Scientist: A phenylalanine follows a proline in one loop of our target, a FAR-17a/AIG1-like protein from Cunninghamellaceae, and a 63-residue minibinder sits against it.
The target is: MATTDKPFTRYLSFTLNAFGLVSNLATLYTVHFVYANPFAQGFGGHFQYLTILALSWATVAFAINMVRCFSPAALPVMYEVVYHIATPLEALVSLLYWGMVYVDPHLLVPKGVEPIPFIVDAALHLNPTVILWTDFLLLNQDFKRSWRHTGYIYLFAVGYYFWSWLCQIKNGYWPYPFLEAFKAPWQRVAFYVGSGTMSWLVYEAGALIHAAKLRAQAMAKSKLA
The starting binder is: MSDDDLDEKKKKLEKQADITREFFKKRPPGVPRILQLVDNLLDKVVENGGSDDSDSFYFYFYI

Predicted complex (target, then binder):
């Protein structure tokens, strides 16, 4: 039985991506209207931060995936750009954030400041990754590795560097306190390039795992035939 | 919630606002308007957080 003849898989993908879309929109509402963030004051607001940019890209990716459940050929350019930026980007956010929390949470939150509830923290820094990668590894049959995806990942990193630079020009400080500790501009550039490279390596690891999944599916199908 | 509990909650929130305010002061000088906007936000959060119904405002940071 061909995987394209499985309406159950399309139903699962639609439901998963609908949950992701609703969860992301609720999270964006909460961080803007319910919680205060002093770092969101000034030029760029919440969009100064990688977490919010990644959440926004993932929200669009969820919407694209829902449309493509009804029409698999729909939105081919948006799918190629947005899905393949969002998926490694959300994983990068999760790795960076929870890595920093593990090493030294005071890199992000001053001593004496009460952290947000874990459920909101996870909605910002974990759940979009879990949802996107569940879809990517278990439900997505359209994925093909491409050097164009590498280009999109690095174009995002370059674009984010210049956006961050613009924000610091207008606000008088970089979005993240640790960026201000660097003594030279090349150190900040190296950080952004390194983060883009980390996102790319996550993409390549995912591509290898996805290819292995497709091979295992093909072997199982040939045994049944 | 008792009057003592509400007072303690407000004092805790004021302390968190003071820590946040000092954090922004110690960073390289920003545009003075940004510091005023942060000050205004923190004052609003402290004022709103002093009621029985106010668990809706948290100071938080994200990457």
């Amino acid at each position: 039985m061909a995987t394209t003849d499985k309406p159950f898989t399309r139903y699962l993908s639609f439901t998963l991506n609908a949950f992701g879309l609703v969860s992301n929109l609720a999270t964006l509402y909460t961080v803007h209207f319910v919680y205060a963030n002093p770092f969101a004051q000034g030029f760029g607001g919440h969009f100064q931060y990688l977490t919010i940019l990644a959440l926004s890209w993932a929200t669009v990716a969820f919407a694209i995936n829902m449309v493509r459940c009804f029409s698999p050929a729909a939105l081919p350019v948006m799918y190629e750009v947005v899905y393949h930026i969002a998926t490694p980007l959300e994983a990068l956010v999760s790795l960076l954030y929870w890595g920093m929390v593990y090493v030294d949470p005071h890199l992000l939150v001053p001593k004496g400041v009460e952290p947000i509830p874990f459920i909101v923290d996870a909605a910002l820094h974990l759940n979009p990754t879990v949802i996107l990668w569940t879809d990517f590894l278990l439900l997505n049959q359209d994925f093909k590795r491409s050097w164009r995806h590498t280009g999109y990942i690095y174009l995002f990193a370059v674009g984010y560097y210049f956006w961050s630079w613009l924000c610091q020009i207008k606000n008088g400080y970089w979005p993240y306190p640790f960026l201000e500790a660097f003594k030279a501009p090349w150190q900040r550039v190296a950080f952004y390039v390194g983060s883009g490279t980390m996102s790319w390596l996550v993409y390549e690891a995912g591509a290898l795992i996805h290819a292995a999944k497709l091979r295992a599916q093909a072997m199982a199908k040939s045994k049944l035939a | 919630m008792s009057d003592d509990d509400l007072d303690e909650k407000k004092k805790k929130l004021e302390k968190q606002a003071d820590i946040t305010r000092e954090f922004f002061k110690k960073r390289p000088p920003g545009v003075p308007r940004i510091l005023q906007l942060v000050d205004n936000l923190l004052d609003k959060v402290v004022e709103n957080g002093g009621s029985d119904d106010s668990d809706s405002f948290y100071f938080y940071f994200y990457i």

Colleague: That is the target's F39, touched by binder F23, F24 and F61. All the structures and outcomes here are model predictions, plausible but unverified by measurement.

Scientist: Each step changes the parent sequence, the best binder so far. Do P29Q, L41T and Y62L together improve affinity?

Colleague: No, predicted affinity is poorer. L41 lay against target A36, P38 and Q41, and Y62 hydrogen-bonded to target H46, while P29 had no steady partner. The variant has no reliable placement, so the cause is unclear.

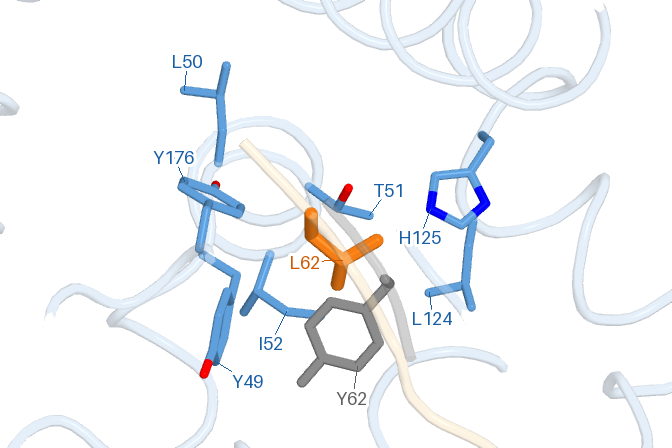
Y62L, overlaid on the parent's pose near target Y49, T51 and I52, with the old side chain gray, the new orange and target residues blue. Here and below, any dashes link polar atoms that lie close in one sampled model; the text follows the consensus of the predictions, so the two can differ.

Scientist: Evaluate the effect of V31L.

Colleague: There is no discernible effect on predicted affinity. This loop position trades packing against target N171 for a backbone hydrogen bond to it, which needs no particular side chain. The parent stays.

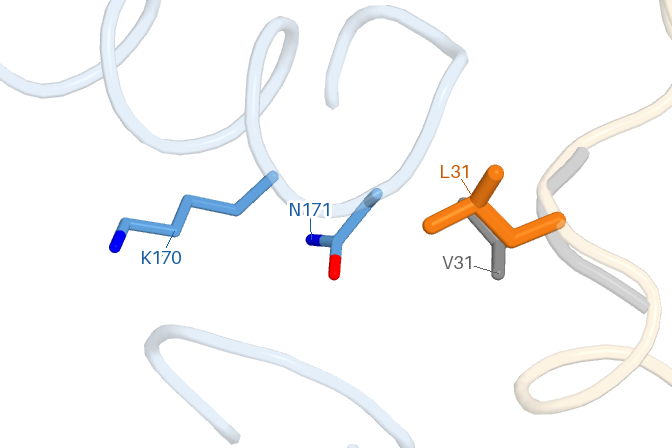
V31L beside target K170 and N171.

Scientist: Is binding lost with P28W?

Colleague: No, the model predicts a large gain. The loop proline touched only target E180. Tryptophan also covers target F39, Y176 and P177 and hydrogen-bonds to the backbone of W174. Its broad ring probably suits these aromatic and proline surfaces, outweighing binder R27's lost salt bridge to E180. P28W carries forward.

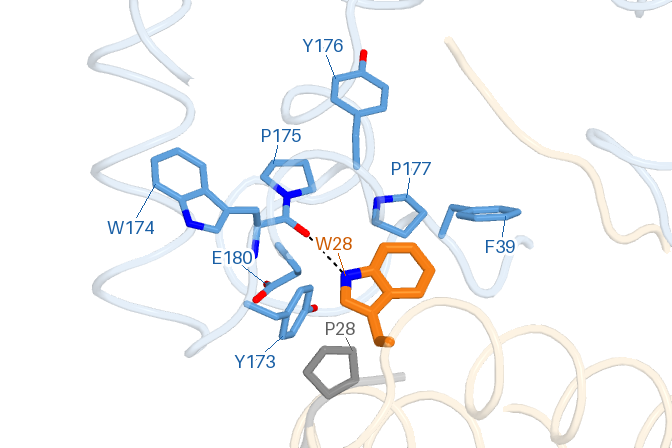
P28W among target F39, W174, Y176, P177 and E180.

Scientist: Does V31K with D55K give better affinity?

Colleague: Yes, better predicted affinity. K31 keeps valine's contact with target Y173 and adds a salt bridge to E180. Loop residue D55 had no steady partner, whereas K55 lies along target F33 to A36 and hydrogen-bonds to the backbone of H32. Either could be responsible, and both carry forward.

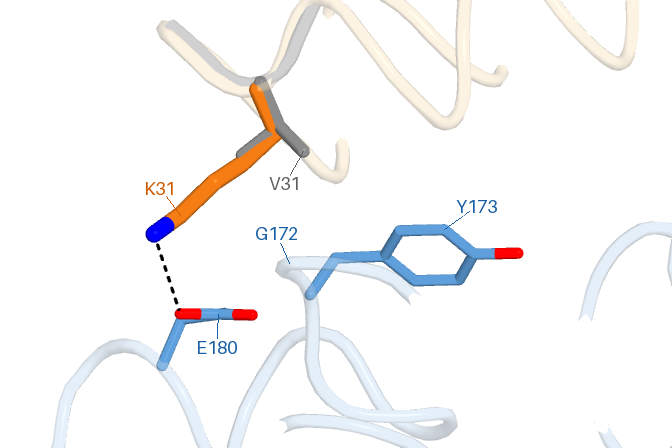
V31K near target Y173 and E180.

Scientist: Evaluate I19V, K31E and Y62R together.

Colleague: Predicted affinity decreases sharply, and the model cannot place the binder confidently. Valine may fall short of target P110, G112 and V113, which I19 covered. Glutamate could repel target E180, and arginine replaces a well-packed ring. Any could contribute.

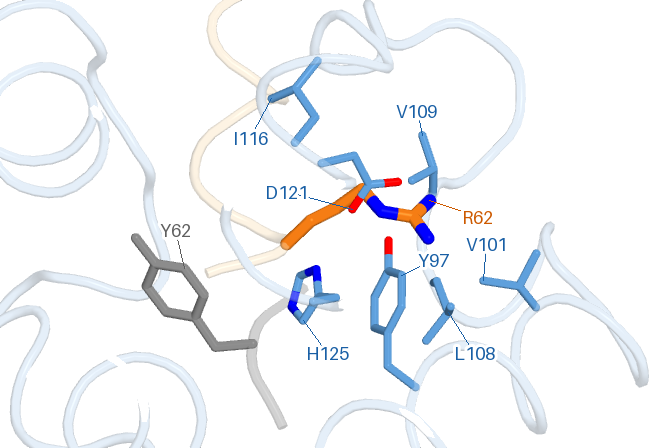
Y62R, overlaid on the parent's pose near target Y97, L108 and D121.

Scientist: Is binding lost with L41F?

Colleague: No, it is predicted to be preserved. On the second helix, the ring adds target A36 and N37 to leucine's P38 and Q41. Binder W28 and K31 lose target Y173, perhaps cancelling the benefit. The parent stays.

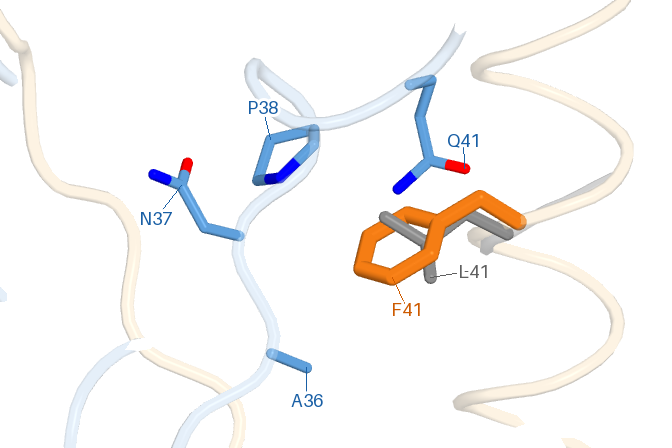
L41F against target A36, N37, P38 and Q41.

Scientist: Do Q16E, S56E and Y62E improve affinity?

Colleague: No, predicted affinity is about equal, so none is kept. E16 retains its hydrogen bond to the backbone of target E114 but brings like charges close. E56 keeps its backbone bonds and loses target Y35. E62 gives up much of tyrosine's packing but hydrogen-bonds to target N37 as well as H46, possibly compensating.

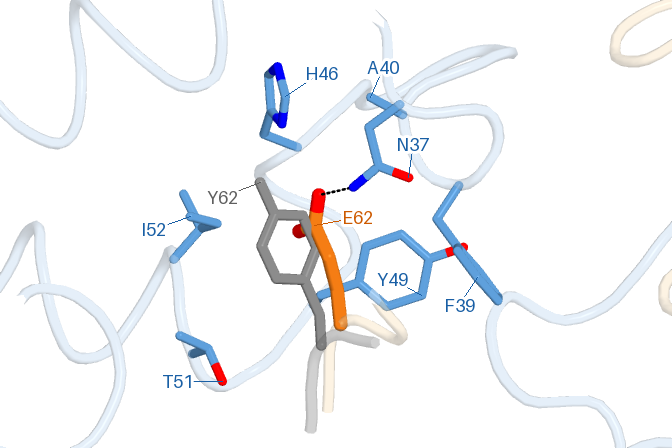
Y62E near target N37, H46 and Y49.

Scientist: Evaluate I19V with V38P.

Colleague: Computed affinity falls steeply, with no dependable pose. Binder V38 touched target P38, and proline there could distort the second helix. I19V has now appeared in two large losses, though never alone.

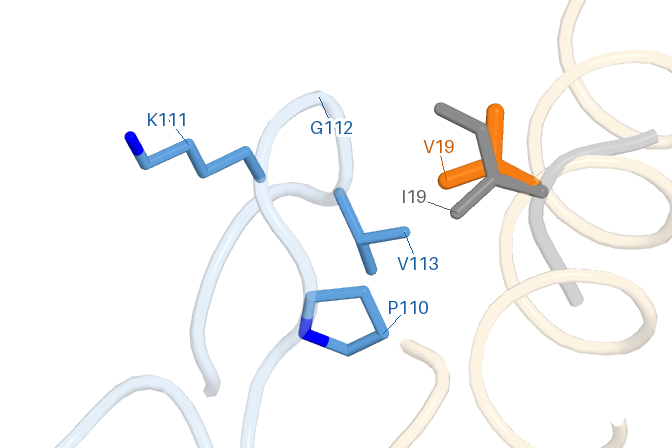
I19V beside target P110, G112 and V113.

Scientist: Is binding lost with W28P and Y60F?

Colleague: Yes, predicted binding declines greatly. Proline again touches only target E180, surrendering tryptophan's contacts. In the binder's tail, F60 loses target Y35, L124 and a backbone bond to N37. The earlier gain from P28W alone suggests that reversing it accounts for much of this.

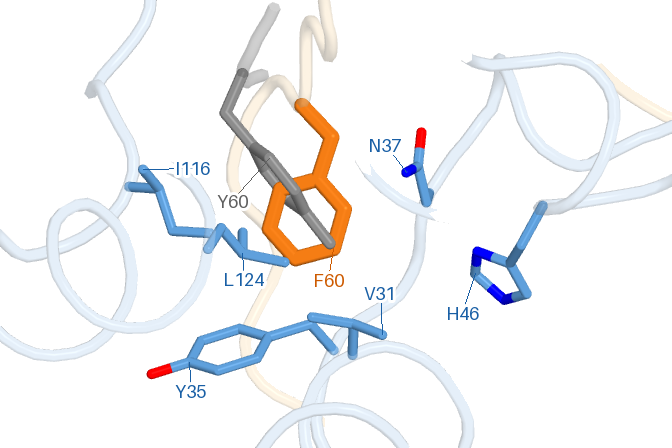
Y60F among target V31, Y35, N37, I116 and L124.

Scientist: Do W28Y, L37Q and S56Y give better affinity?

Colleague: No, about equal in the model, so the parent stays. Y28 loses target F39 and Y176 but keeps Y173 and P177, and hydrogen-bonds to the backbones of W174 and P175. Q37 replaces packing on target Y173 with a hydrogen bond, and Y56 adds packing on target V34. Tyrosine seems a workable substitute at 28 in this company.

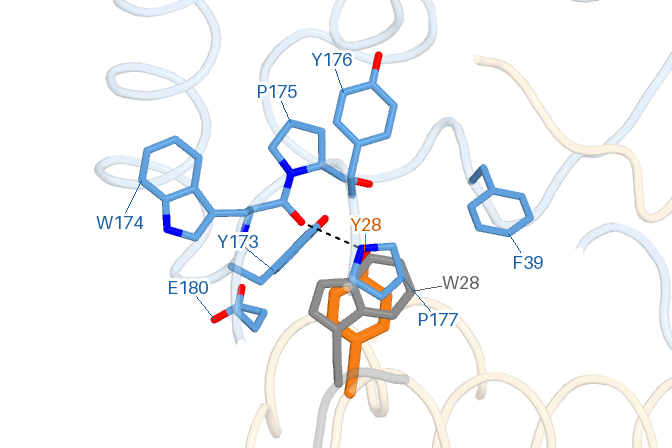
W28Y near target Y173, W174, P175 and P177.

Scientist: Evaluate W28M with I34V.

Colleague: Predicted affinity decreases greatly. Methionine keeps target Y173 and P177 but loses F39, Y176 and the bond to W174. V34 still touches target Y173, as isoleucine did. I suspect the missing ring, though the shorter valine may matter too.

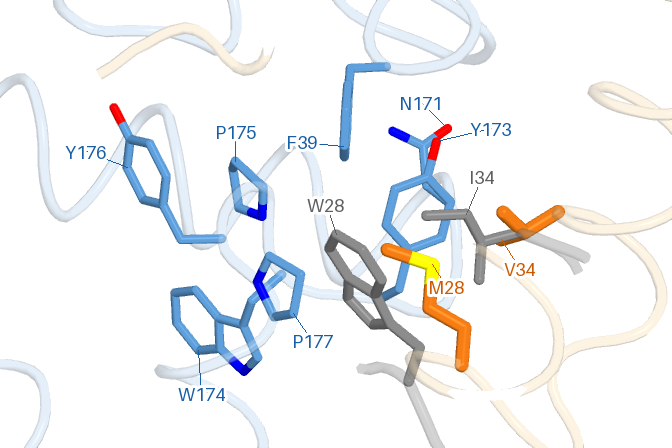
W28M and I34V near target F39, Y173 and P177.

Scientist: Is binding lost with W28F and Y62L?

Colleague: No, predicted binding holds, and the parent stays. F28 retains only target P177. L62 keeps target Y49, T51 and I52 but loses H46 and L124. The contacts don't explain this tolerance, though position 28 is still aromatic.

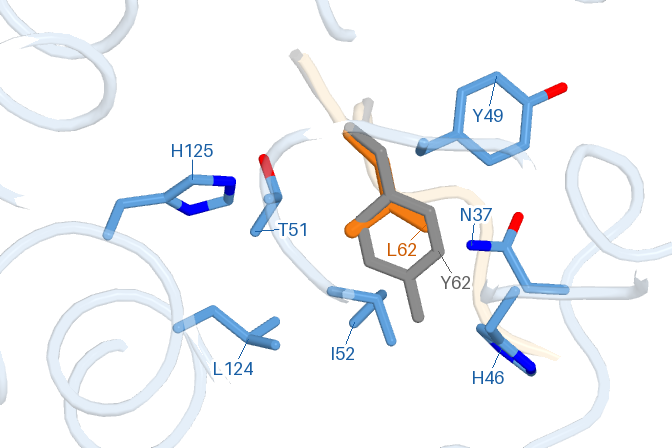
Y62L beside target Y49, T51 and I52.

Scientist: Do T20D, F24L and F57Y improve affinity?

Colleague: No, predicted affinity is far poorer. On the first helix, T20 rested on target P38, whereas aspartate leaves it and only grazes P110 and V113. L24 still meets target P38 and F39, and Y57 keeps A36 and P38. A charge on this nonpolar patch is a plausible cause, but it isn't isolated.

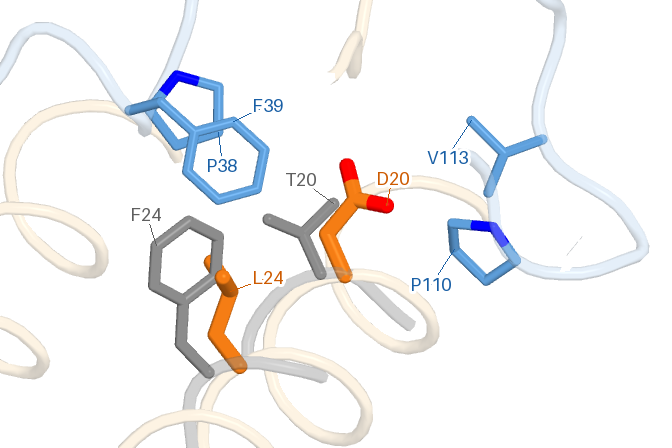
F24L and T20D near target P38, F39, P110 and V113.

Scientist: Evaluate R33L, V45I and Y62R.

Colleague: Affinity is expected to drop sharply. On the second helix, L33 keeps target N171 but loses Y173, while I45 sits more firmly on target A36. R62 exchanges target H46, T51, I52 and L124 for F39 and a hydrogen bond to N37. Both variants carrying R62 fare badly, so arginine may fit poorly, though other changes accompany it.

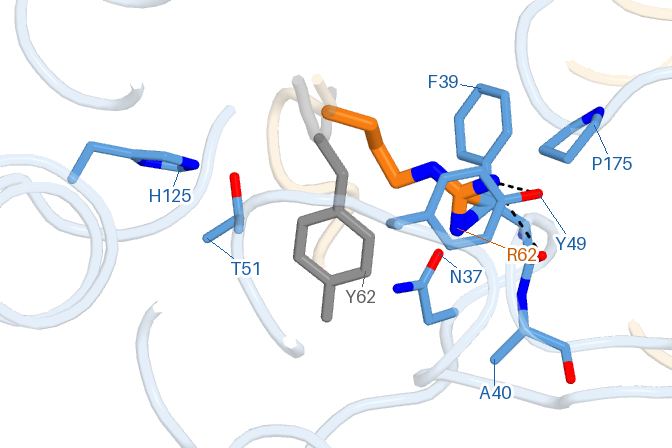
Y62R near target N37, F39 and Y49.

Scientist: Is binding lost with Q16E, L41F and Y62E?

Colleague: No, a gain is predicted, and all three carry forward. E16 keeps target V113 and the backbone bond to E114, despite their like charges. F41 spreads over target A36, N37, P38 and Q41. E62 keeps Y49 and the H46 hydrogen bond, and touches F39 in place of T51, I52 and L124, all on the target. Each change appeared earlier in a neutral step, and the contacts don't reveal why this combination helps.

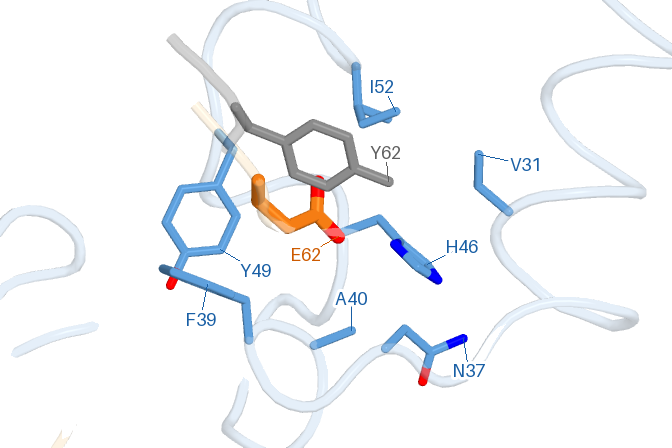
Y62E near target F39, H46 and Y49.

Scientist: Does R33H with F61L give better affinity?

Colleague: No, far poorer predicted affinity, so both are dropped. R33 hydrogen-bonded to the backbones of target K170 and N171, which the shorter histidine no longer does. F61 lay against target F39 and P110, while leucine merely brushes T51 and H125. Either loss could matter.

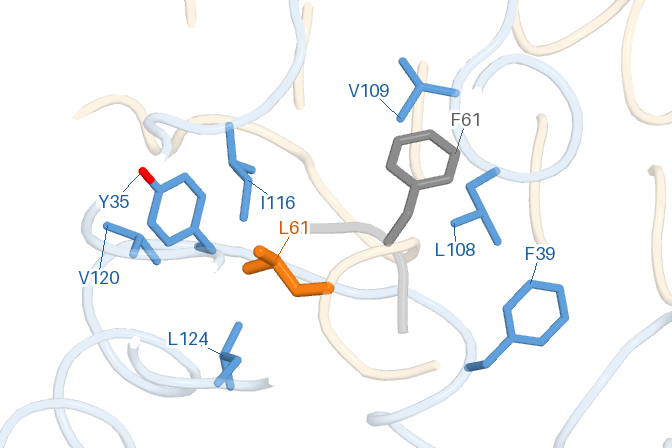
F61L near target F39, L108 and V109.

Scientist: Which design is best overall?

Colleague: The one carrying Q16E, P28W, V31K, L41F, D55K and Y62E. It has a confidently modelled interface and is predicted to bind far better than the start.
Its sequence is: MSDDDLDEKKKKLEKEADITREFFKKRWPGKPRILQLVDNFLDKVVENGGSDDSKSFYFYFEI

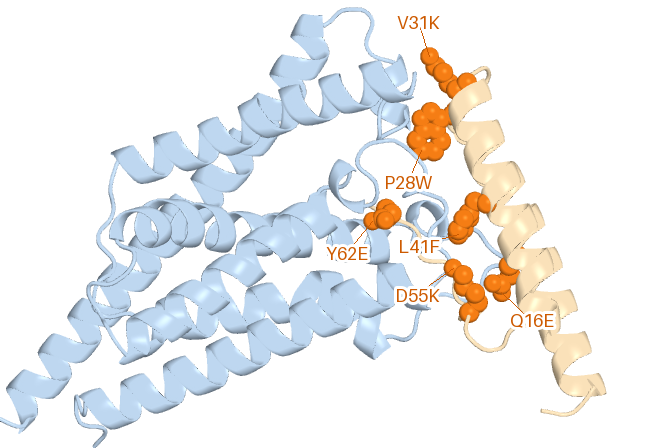
The final complex, with the target pale blue, the binder pale orange and side chains that differ from the start as orange spheres.

Scientist: What does this target want from a binder?

Colleague: The predictions most clearly favor an aromatic residue at binder position 28, with tryptophan covering target F39, Y176 and P177. They also favor keeping I19, T20, F23, F24 and F61 against the target's nonpolar P38, F39 and P110 to V113, with the tail's Y58, Y60 and I63 adding packing and backbone bonds. Lysines at 31 and 55 help as a pair, and R33 supplies hydrogen bonds to the target's backbone. Phenylalanine at 41 helps in combination with glutamates at 16 and 62, and 62 also tolerates tyrosine or leucine.

The predictions discourage proline or methionine at 28, arginine at 62, acids at 20 or 31, proline at 38, and smaller side chains at 19, 33 or 61. Apart from proline at 28, those warnings rest only on steps with several changes, so they remain tentative.